# Fitting a minibinder to a cyclic nucleotide-binding domain

The surface covered by this binder is mainly helical, mixing hydrophobic side chains with arginines and a histidine, and it extends onto neighbouring strands and loops. It belongs to a cyclic nucleotide-binding domain-containing protein from Alphaproteobacteria.

Target sequence: MLAHVVSGGKEFSVGQDLVSEGSRPIYSTLLVEGLAARYKVLENGGRQFTSLQVPGDFVDLHAFLLKTMDHGIVALSLCRVMFADHTKLRVITEKAPHLGRLLWLDTLVDAAIHREWIVAMGRRSKVSHLAHLICELFIRLQVVGHTNGTSFNLG

The starting binder has 89 residues and four helices: HSRAEIEAEVARLKKENDEAMKRLLATDPDDSEKKREIFREIVSLMAQILSYSDDAIDRMEARILAASLKHPPSLQIVDGFIAILKLSQ

Predicted complex (target, then binder):
């Protein structure tokens, strides 16, 4: 359904930003293949990851309404992406309210994942946080594969 | 085992885990078999460490990690983990 609004294609190598913190994109980025992470740069120059992104995610959908990216998005593997123009997304939200609710659901799921990251980071153990990340990858990559039953190329 | 014995074993396992992570980062990126082998070692060590935890979520994740060792991990997961280690503090 939303496939009609995505176009183009671009590849990113490990360590390249898909989206830069502070940017004001006029499109949102759909991750088609690969893994990515949201991060902020700390005062000491280090990166603090705040979430993982898997195939099927719009890595920056919140910028559709908020306009400015509050985090960077970096490739953890070779990534392939497609772009959804914000003008086309706006038309969808105006003409197809059920699709607008699906976009809203996407951001709520994203927020829920961030809340789980806050819990994992609050446990203060490096091992616990890394184990959570590994468990999340196992679950999310399997769910993407199961959700598309007949199309496993998404995860 | 006494509390002190458990704490000593956890400390030993954490040291082994840190060394395995260093070996993983030093592994030739094209040596897929070695990357998988070291990743499995790390997952096994994490499962052991977390099995001693007082936190029920940690123990549940230990069981998930231990179960994952039944099958070889995908390179997508292994390489993602390597990238997390390289690109974060």
């Amino acid at each position: 359904m939303l496939a009609h609004v995505v176009s183009g294609g671009k590849e990113f190598s490990v360590g390249q930003d898909l989206v830069s913190e502070g940017s004001r994109p006029i499109y949102s980025t759909l991750l088609v293949e690969g893994l990515a992470a949201r991060y902020k740069v700390l005062e000491n120059g280090g990166r603090q990851f705040t979430s993982l992104q898997v195939p099927g995610d719009f890595v920056d959908l919140h910028a559709f309404l908020l306009k400015t990216m509050d985090h960077g998005i970096v490739a953890l593997s070779l990534c392939r992406v497609m772009f959804a123009d914000h003008t086309k997304l706006r038309v969808i939200t105006e003409k197809a309210p059920h699709l607008g609710r699906l976009l809203w659901l996407d951001t709520l799921v994203d927020a829920a994942i961030h809340r789980e990251w806050i819990v994992a980071m609050g446990r203060r153990s490096k091992v616990s946080h890394l184990a959570h990340l590994i468990c999340e990858l196992f679950i999310r990559l399997q769910v993407v594969g199961h959700t598309n039953g007949t199309s496993f190329n998404l995860g | 085992h006494s509390r002190a014995e458990i704490e000593a074993e956890v400390a030993r396992l954490k040291k082994e885990n840190d060394e395995a992570m260093k070996r993983l980062l030093a592994t030739d990126p094209d040596d897929s078999e070695k990357k998988r082998e070291i990743f499995r070692e790390i997952v096994s060590l994490m499962a052991q460490i977390l099995s001693y935890s007082d936190d029920a979520i940690d123990r549940m994740e230990a069981r998930i990690l231990a179960a994952s060792l039944k099958h070889p991990p995908s390179l997508q997961i292994v390489d993602g983990f390597i990238a997390i280690l390289k690109l974060s503090q």

All structures and effects on binding described here come from prediction, not laboratory measurement. Each step applies substitutions to the incumbent, the best design so far, and is judged against it.

## Step 1. Position 58

For this binder, glutamate in place of Asp58 is predicted to help binding. In binder helix 3, aspartate forms a salt bridge with target Arg123 and a hydrogen bond with target Ser128. Glutamate, one methylene longer, keeps the hydrogen bond but pairs with target Arg124, while binder Leu50 gains contact with target Ala131. The extra reach may place the charge more comfortably. Glu58 enters the incumbent.

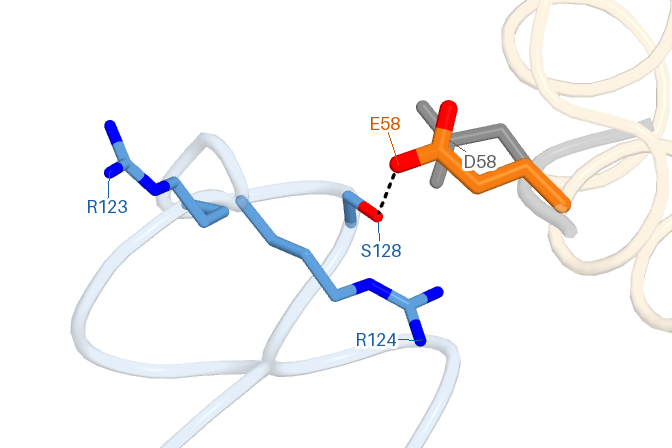
Glutamate in place of Asp58 near target Arg123, Arg124 and Ser128, with the old side chain gray, the new one orange and target residues blue. Dashes in these pictures mark polar contacts in a single prediction; the discussion ignores those that don't recur across predictions.

## Step 2. Positions 58, 79 and 85

Alanine in place of Glu58, lysine in place of Asp79 and phenylalanine in place of Leu85 greatly weaken predicted binding. No reliable arrangement of the complex emerges, so new contacts cannot be read. Alanine cannot supply glutamate's polar bonds, and phenylalanine may crowd target Leu130, where leucine rested. Asp79 only grazed target Leu76. The blame cannot be apportioned, and the incumbent stands.

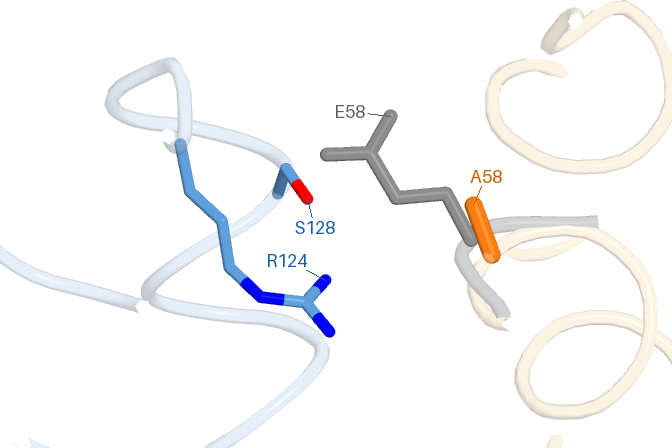
Alanine in place of Glu58, with target Arg124 and Ser128.

## Step 3. Positions 57 and 76

Aspartate in place of Ile57 with valine in place of Gln76 merits attention, because the pair improves modelled binding. Neither side chain at 57 makes a lasting contact here. In binder helix 4, valine rests on target Leu35, whereas glutamine merely brushed target Gly34 and Leu141. Binder Asp55 gains a salt bridge to target Arg123, and binder Glu61 loses its hydrogen bond to target His132. Added negative charge near the arginines could contribute, as could the packing. Both substitutions are kept.

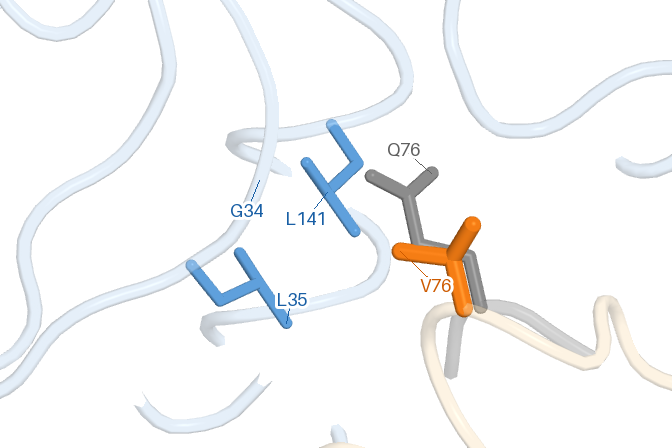
Valine in place of Gln76, with target Gly34, Leu35 and Leu141.

## Step 4. Positions 58, 68 and 74

The change is leucine in place of Glu58, threonine in place of Ser68 and valine in place of Ser74; the predicted hold is looser. Leucine lies against target Arg123 but forfeits the bonds to target Arg124 and Ser128. Threonine retains target Phe138 while losing Phe152, and binder position 74 stays clear of the target. The missing carboxylate is a plausible, though unisolated, cause. None is retained.

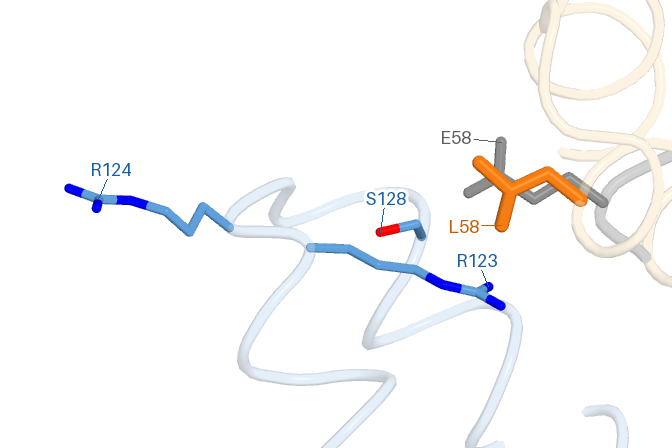
Leucine in place of Glu58, with target Arg123, Arg124 and Ser128.

## Step 5. Positions 17, 39 and 61

With tyrosine in place of Asn17, lysine in place of Phe39 and histidine in place of Glu61, the computed hold loosens sharply. The binder shifts on the target. Tyrosine settles against target Val127, but lysine gives up phenylalanine's packing on target Ile134. Histidine still touches target His132 and Cys135, without glutamate's salt bridge to target Arg124. Losing both a hydrophobic contact and a charge pair probably outweighs the gain. The incumbent stays.

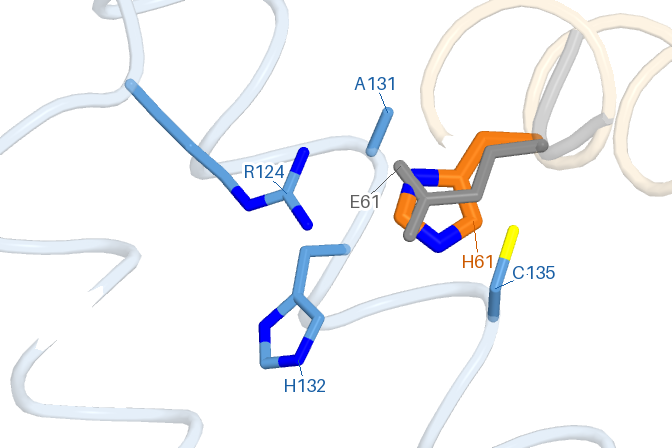
Histidine in place of Glu61, with target Arg124, Ala131, His132 and Cys135.

## Step 6. Positions 46, 71 and 81

Given glutamine in place of Met46, arginine in place of His71 and threonine in place of Phe81, expected binding is greatly diminished. The binder finds no convincing placement. Its Met46 had covered target Leu130, Ala131 and Ile134, and its Phe81 shared the leucine and isoleucine; His71 was peripheral. Two polar groups facing this hydrophobic patch would likely shed water without compensation. All three are discarded.

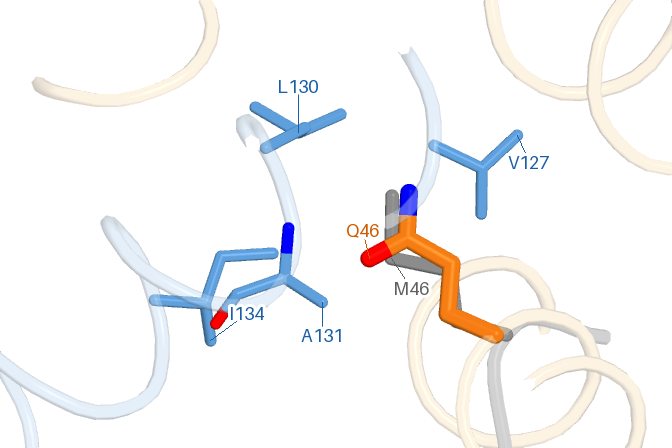
Glutamine in place of Met46, with target Val127, Leu130, Ala131 and Ile134.

## Step 7. Positions 18, 61 and 76

For this binder, glutamate in place of Asp18, aspartate in place of Glu61 and glutamine in place of Val76 help predicted binding. Asp61 preserves the salt bridge to target Arg124 and adds a hydrogen bond to target His132, suggesting that the shorter acid fits well. The restored glutamine trades target Leu35 for Leu141, and binder position 18 remains outside the interface. No substitution can be credited alone, and all are carried forward.

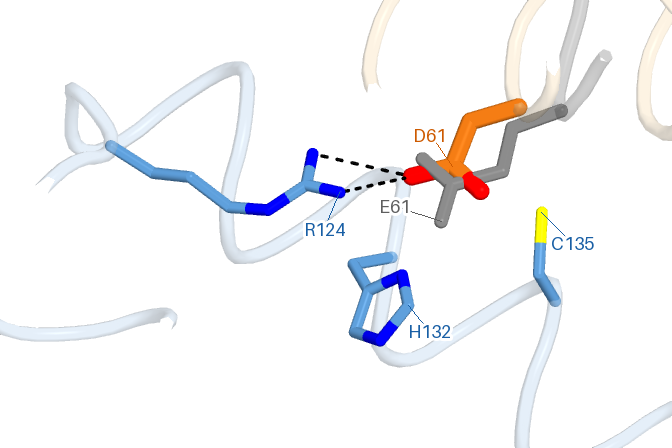
Aspartate in place of Glu61, with target Arg124, His132 and Cys135.

## Step 8. Position 64

Phenylalanine in place of Ile64 leaves predicted binding about as it is. From binder helix 3, isoleucine touches only target Cys135, while the ring also reaches Phe138, Ile139 and Phe152. The contacts do not explain why this broader packing brings no clear benefit. The incumbent keeps isoleucine.

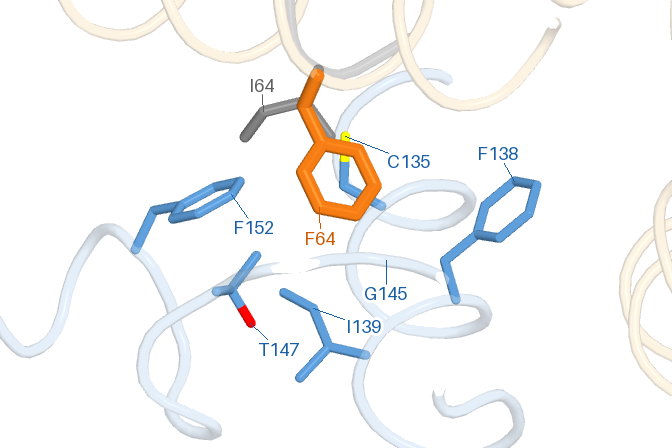
Phenylalanine in place of Ile64, with target Cys135, Phe138, Ile139 and Phe152.

## Step 9. Position 61

Glutamine in place of Asp61 merits attention, because it severely impairs modelled binding. The neutral amide hydrogen-bonds to target Ser128, including its backbone, but abandons target Arg124, His132 and Cys135. This single substitution isolates the position. Since glutamate, of similar length, served here earlier, the lost charge is a likelier cause than size. Asp61 stays.

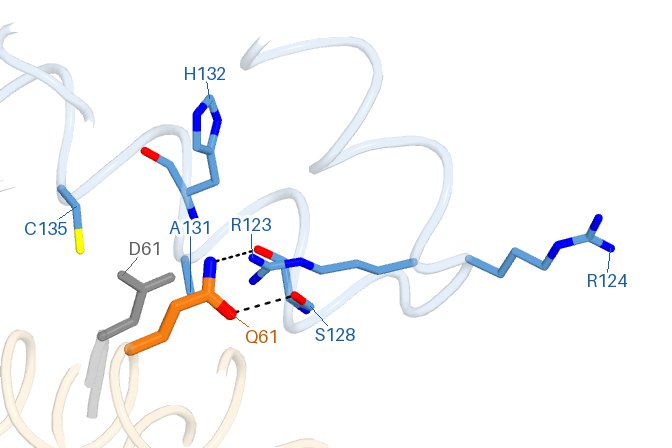
Glutamine in place of Asp61, with target Arg124, Ser128, His132 and Cys135.

## Step 10. Positions 15, 21 and 46

The change is valine in place of Lys15, isoleucine in place of Met21 and leucine in place of Met46; the predicted hold is neither clearly tighter nor looser. The two positions in binder helix 1 hardly engage the target, before or after. Leu46 keeps target Ala131 but loses Val127, Leu130 and Ile134. Hydrophobic character may matter more here than methionine's full reach. Nothing is adopted.

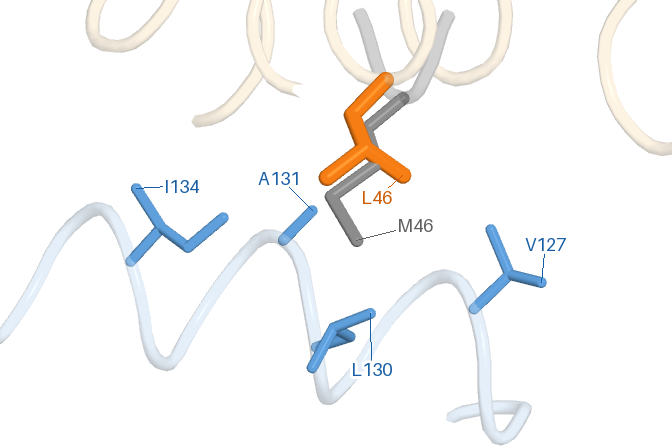
Leucine in place of Met46, with target Val127, Leu130, Ala131 and Ile134.

## Step 11. Positions 58, 70 and 84

With arginine in place of Glu58, arginine in place of Lys70 and phenylalanine in place of Ile84, the computed hold loosens. Glu58, which in this incumbent bonds only to target Ser128, gives way to a positive charge beside target Arg124. Binder Asp55 and Asp61 both lose their salt bridges. Phe84 extends isoleucine's packing to target Leu52, Trp117 and Leu130, while binder position 70 makes no lasting contact. Repulsion plausibly outweighs the added packing, and the incumbent remains.

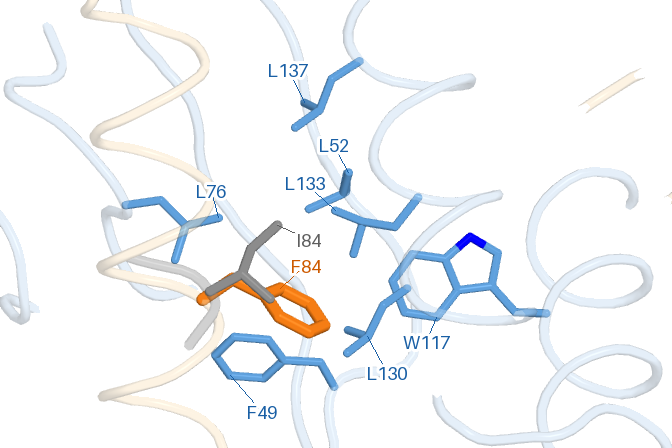
Phenylalanine in place of Ile84, with target Phe49, Leu52, Leu76, Trp117, Leu130 and Leu133.

## Step 12. Positions 21, 64 and 71

Given isoleucine in place of Met21, phenylalanine in place of Ile64 and tyrosine in place of His71, expected binding is improved. Phe64 again reaches beyond target Cys135 to Phe138 and Ile139. Binder Phe39 gains target Phe138, and binder Ile84 gains target Leu137. Ile21, like methionine, only skims target Leu130, and Tyr71 loses histidine's faint touch on target Gly155. Since Phe64 alone was neutral, the benefit apparently involves its companions, though their contacts do not show how. All three join the incumbent.

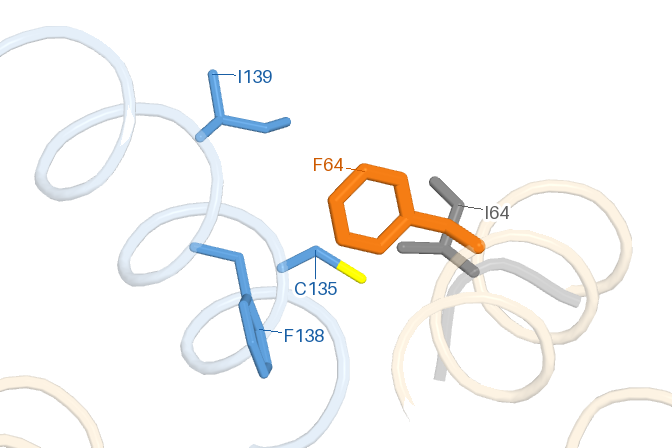
Phenylalanine in place of Ile64, with target Cys135, Phe138 and Ile139.

## Step 13. Position 81

For this binder, valine in place of Phe81 is predicted to be roughly neutral. Valine keeps target Ile134 but no longer reaches Leu130, and binder Phe39, Val43 and Ile84 each lose a contact. A smaller hydrophobic side chain appears sufficient at this point on binder helix 4. Phe81 remains.

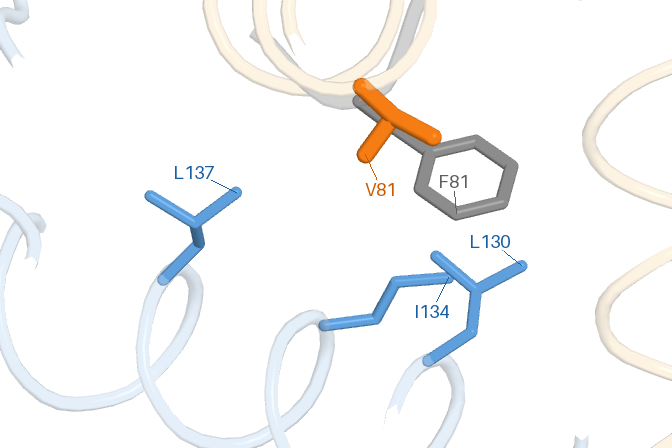
Valine in place of Phe81, with target Leu130, Ile134 and Leu137.

## Step 14. Positions 77, 83 and 87

Tryptophan in place of Ile77, phenylalanine in place of Ala83 and tryptophan in place of Leu87 greatly weaken predicted binding. Yet each touches more of the target. Trp77 adds a hydrogen bond to the backbone of target Ile134, Phe83 spreads from target Leu76 to Val14, Gly15 and Val74, and Trp87 exchanges target Gly15 for Tyr39, Arg47, Phe49 and Val74. Meanwhile binder Phe39, Val43 and Leu65 lose packing on the target helix. Three large rings on binder helix 4 may prop the interface open. They are set aside.

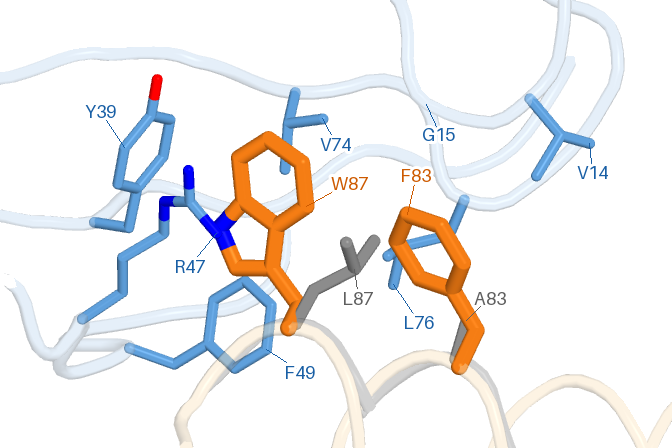
Tryptophan in place of Leu87 and phenylalanine in place of Ala83, with target Val14, Gly15, Tyr39, Arg47, Phe49, Val74 and Leu76.

## Step 15. Positions 77 and 81

Valine in place of both Ile77 and Phe81 merits attention, because it scarcely moves modelled binding. Val77 retains target Phe138 but releases Leu137 and Leu141, and Val81 again keeps only target Ile134. This face of the binder seems to tolerate trimming that preserves its hydrophobic character. The incumbent is unchanged.

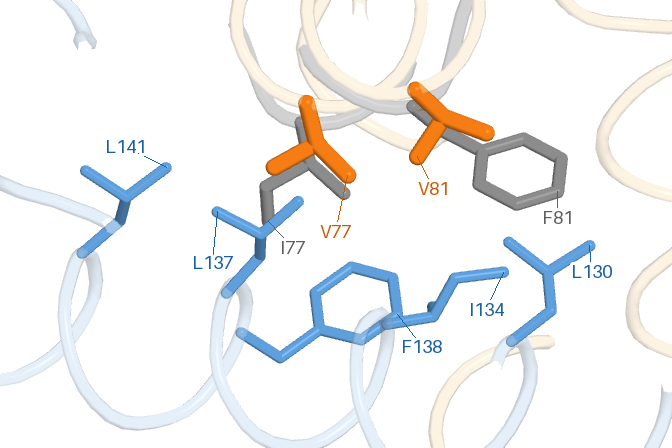
Valines in place of Ile77 and Phe81, with target Leu130, Ile134, Leu137, Phe138 and Leu141.

## Step 16. Positions 50, 61 and 88

The change is lysine in place of Leu50, glutamine in place of Asp61 and valine in place of Ser88; the predicted hold is far looser. No dependable complex is obtained. Gln61 was already damaging alone and could account for this. Lysine also puts a charge where leucine met target Ser128 and Ala131, while valine's effect where serine met target Phe49 is unknown. None is kept.

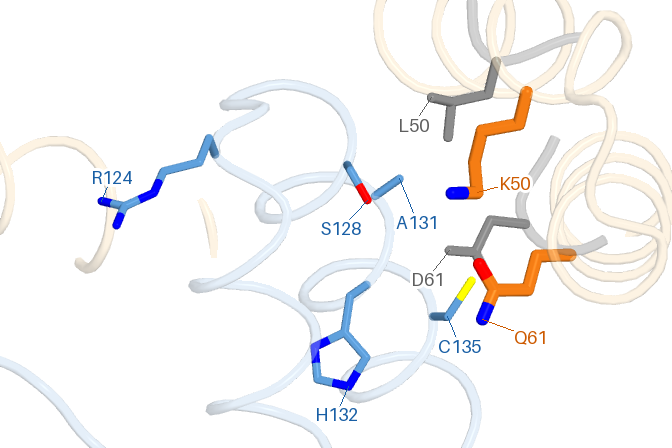
Glutamine in place of Asp61 and lysine in place of Leu50, with target Arg124, Ser128, Ala131, His132 and Cys135.

## What the target asks of a binder

The best design is the incumbent from step 12: HSRAEIEAEVARLKKENEEAIKRLLATDPDDSEKKREIFREIVSLMAQILSYSDDADERMDARFLAASLKYPPSLQIVDGFIAILKLSQ

It differs from the start at Glu18, Ile21, Asp57, Glu58, Asp61, Phe64 and Tyr71. Its interface is confidently modelled, and its predicted binding is far better than that of the starting design.

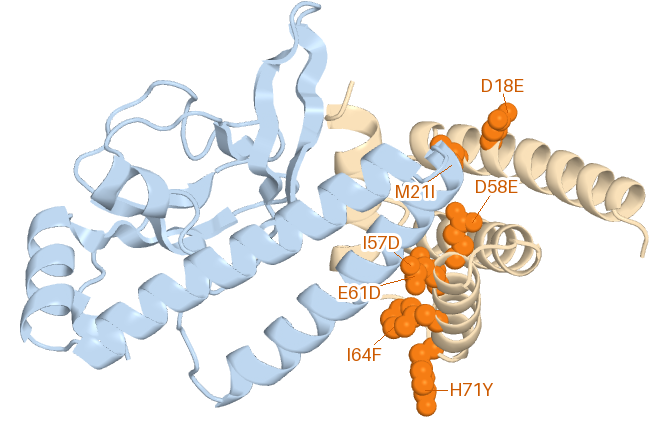
The final complex, with the target pale blue, the binder pale orange and side chains that differ from the start as orange spheres.

The predictions favor an acidic cluster on the binder. In the final model, its Asp55 and Asp57 pair with target Arg123, its Glu58 bonds to target Ser128, and its Asp61 engages target Arg124 and His132. Single substitutions support glutamate at 58 and, most strongly, an acid at 61.

Beside this cluster, they favor hydrophobic side chains at binder positions 39, 43, 46, 50, 64, 65, 77, 81, 84 and 85, covering the target helix from Val127 to Leu141. Size is somewhat flexible: leucine is tolerated at 46, and valine at 77 and 81.

The predictions argue against losing the acid at 58 or 61 and, on the evidence of combined substitutions, against positive charge beside target Arg124, polar groups on the hydrophobic patch and several large rings together on binder helix 4. Broader contact alone does not ensure better predicted binding.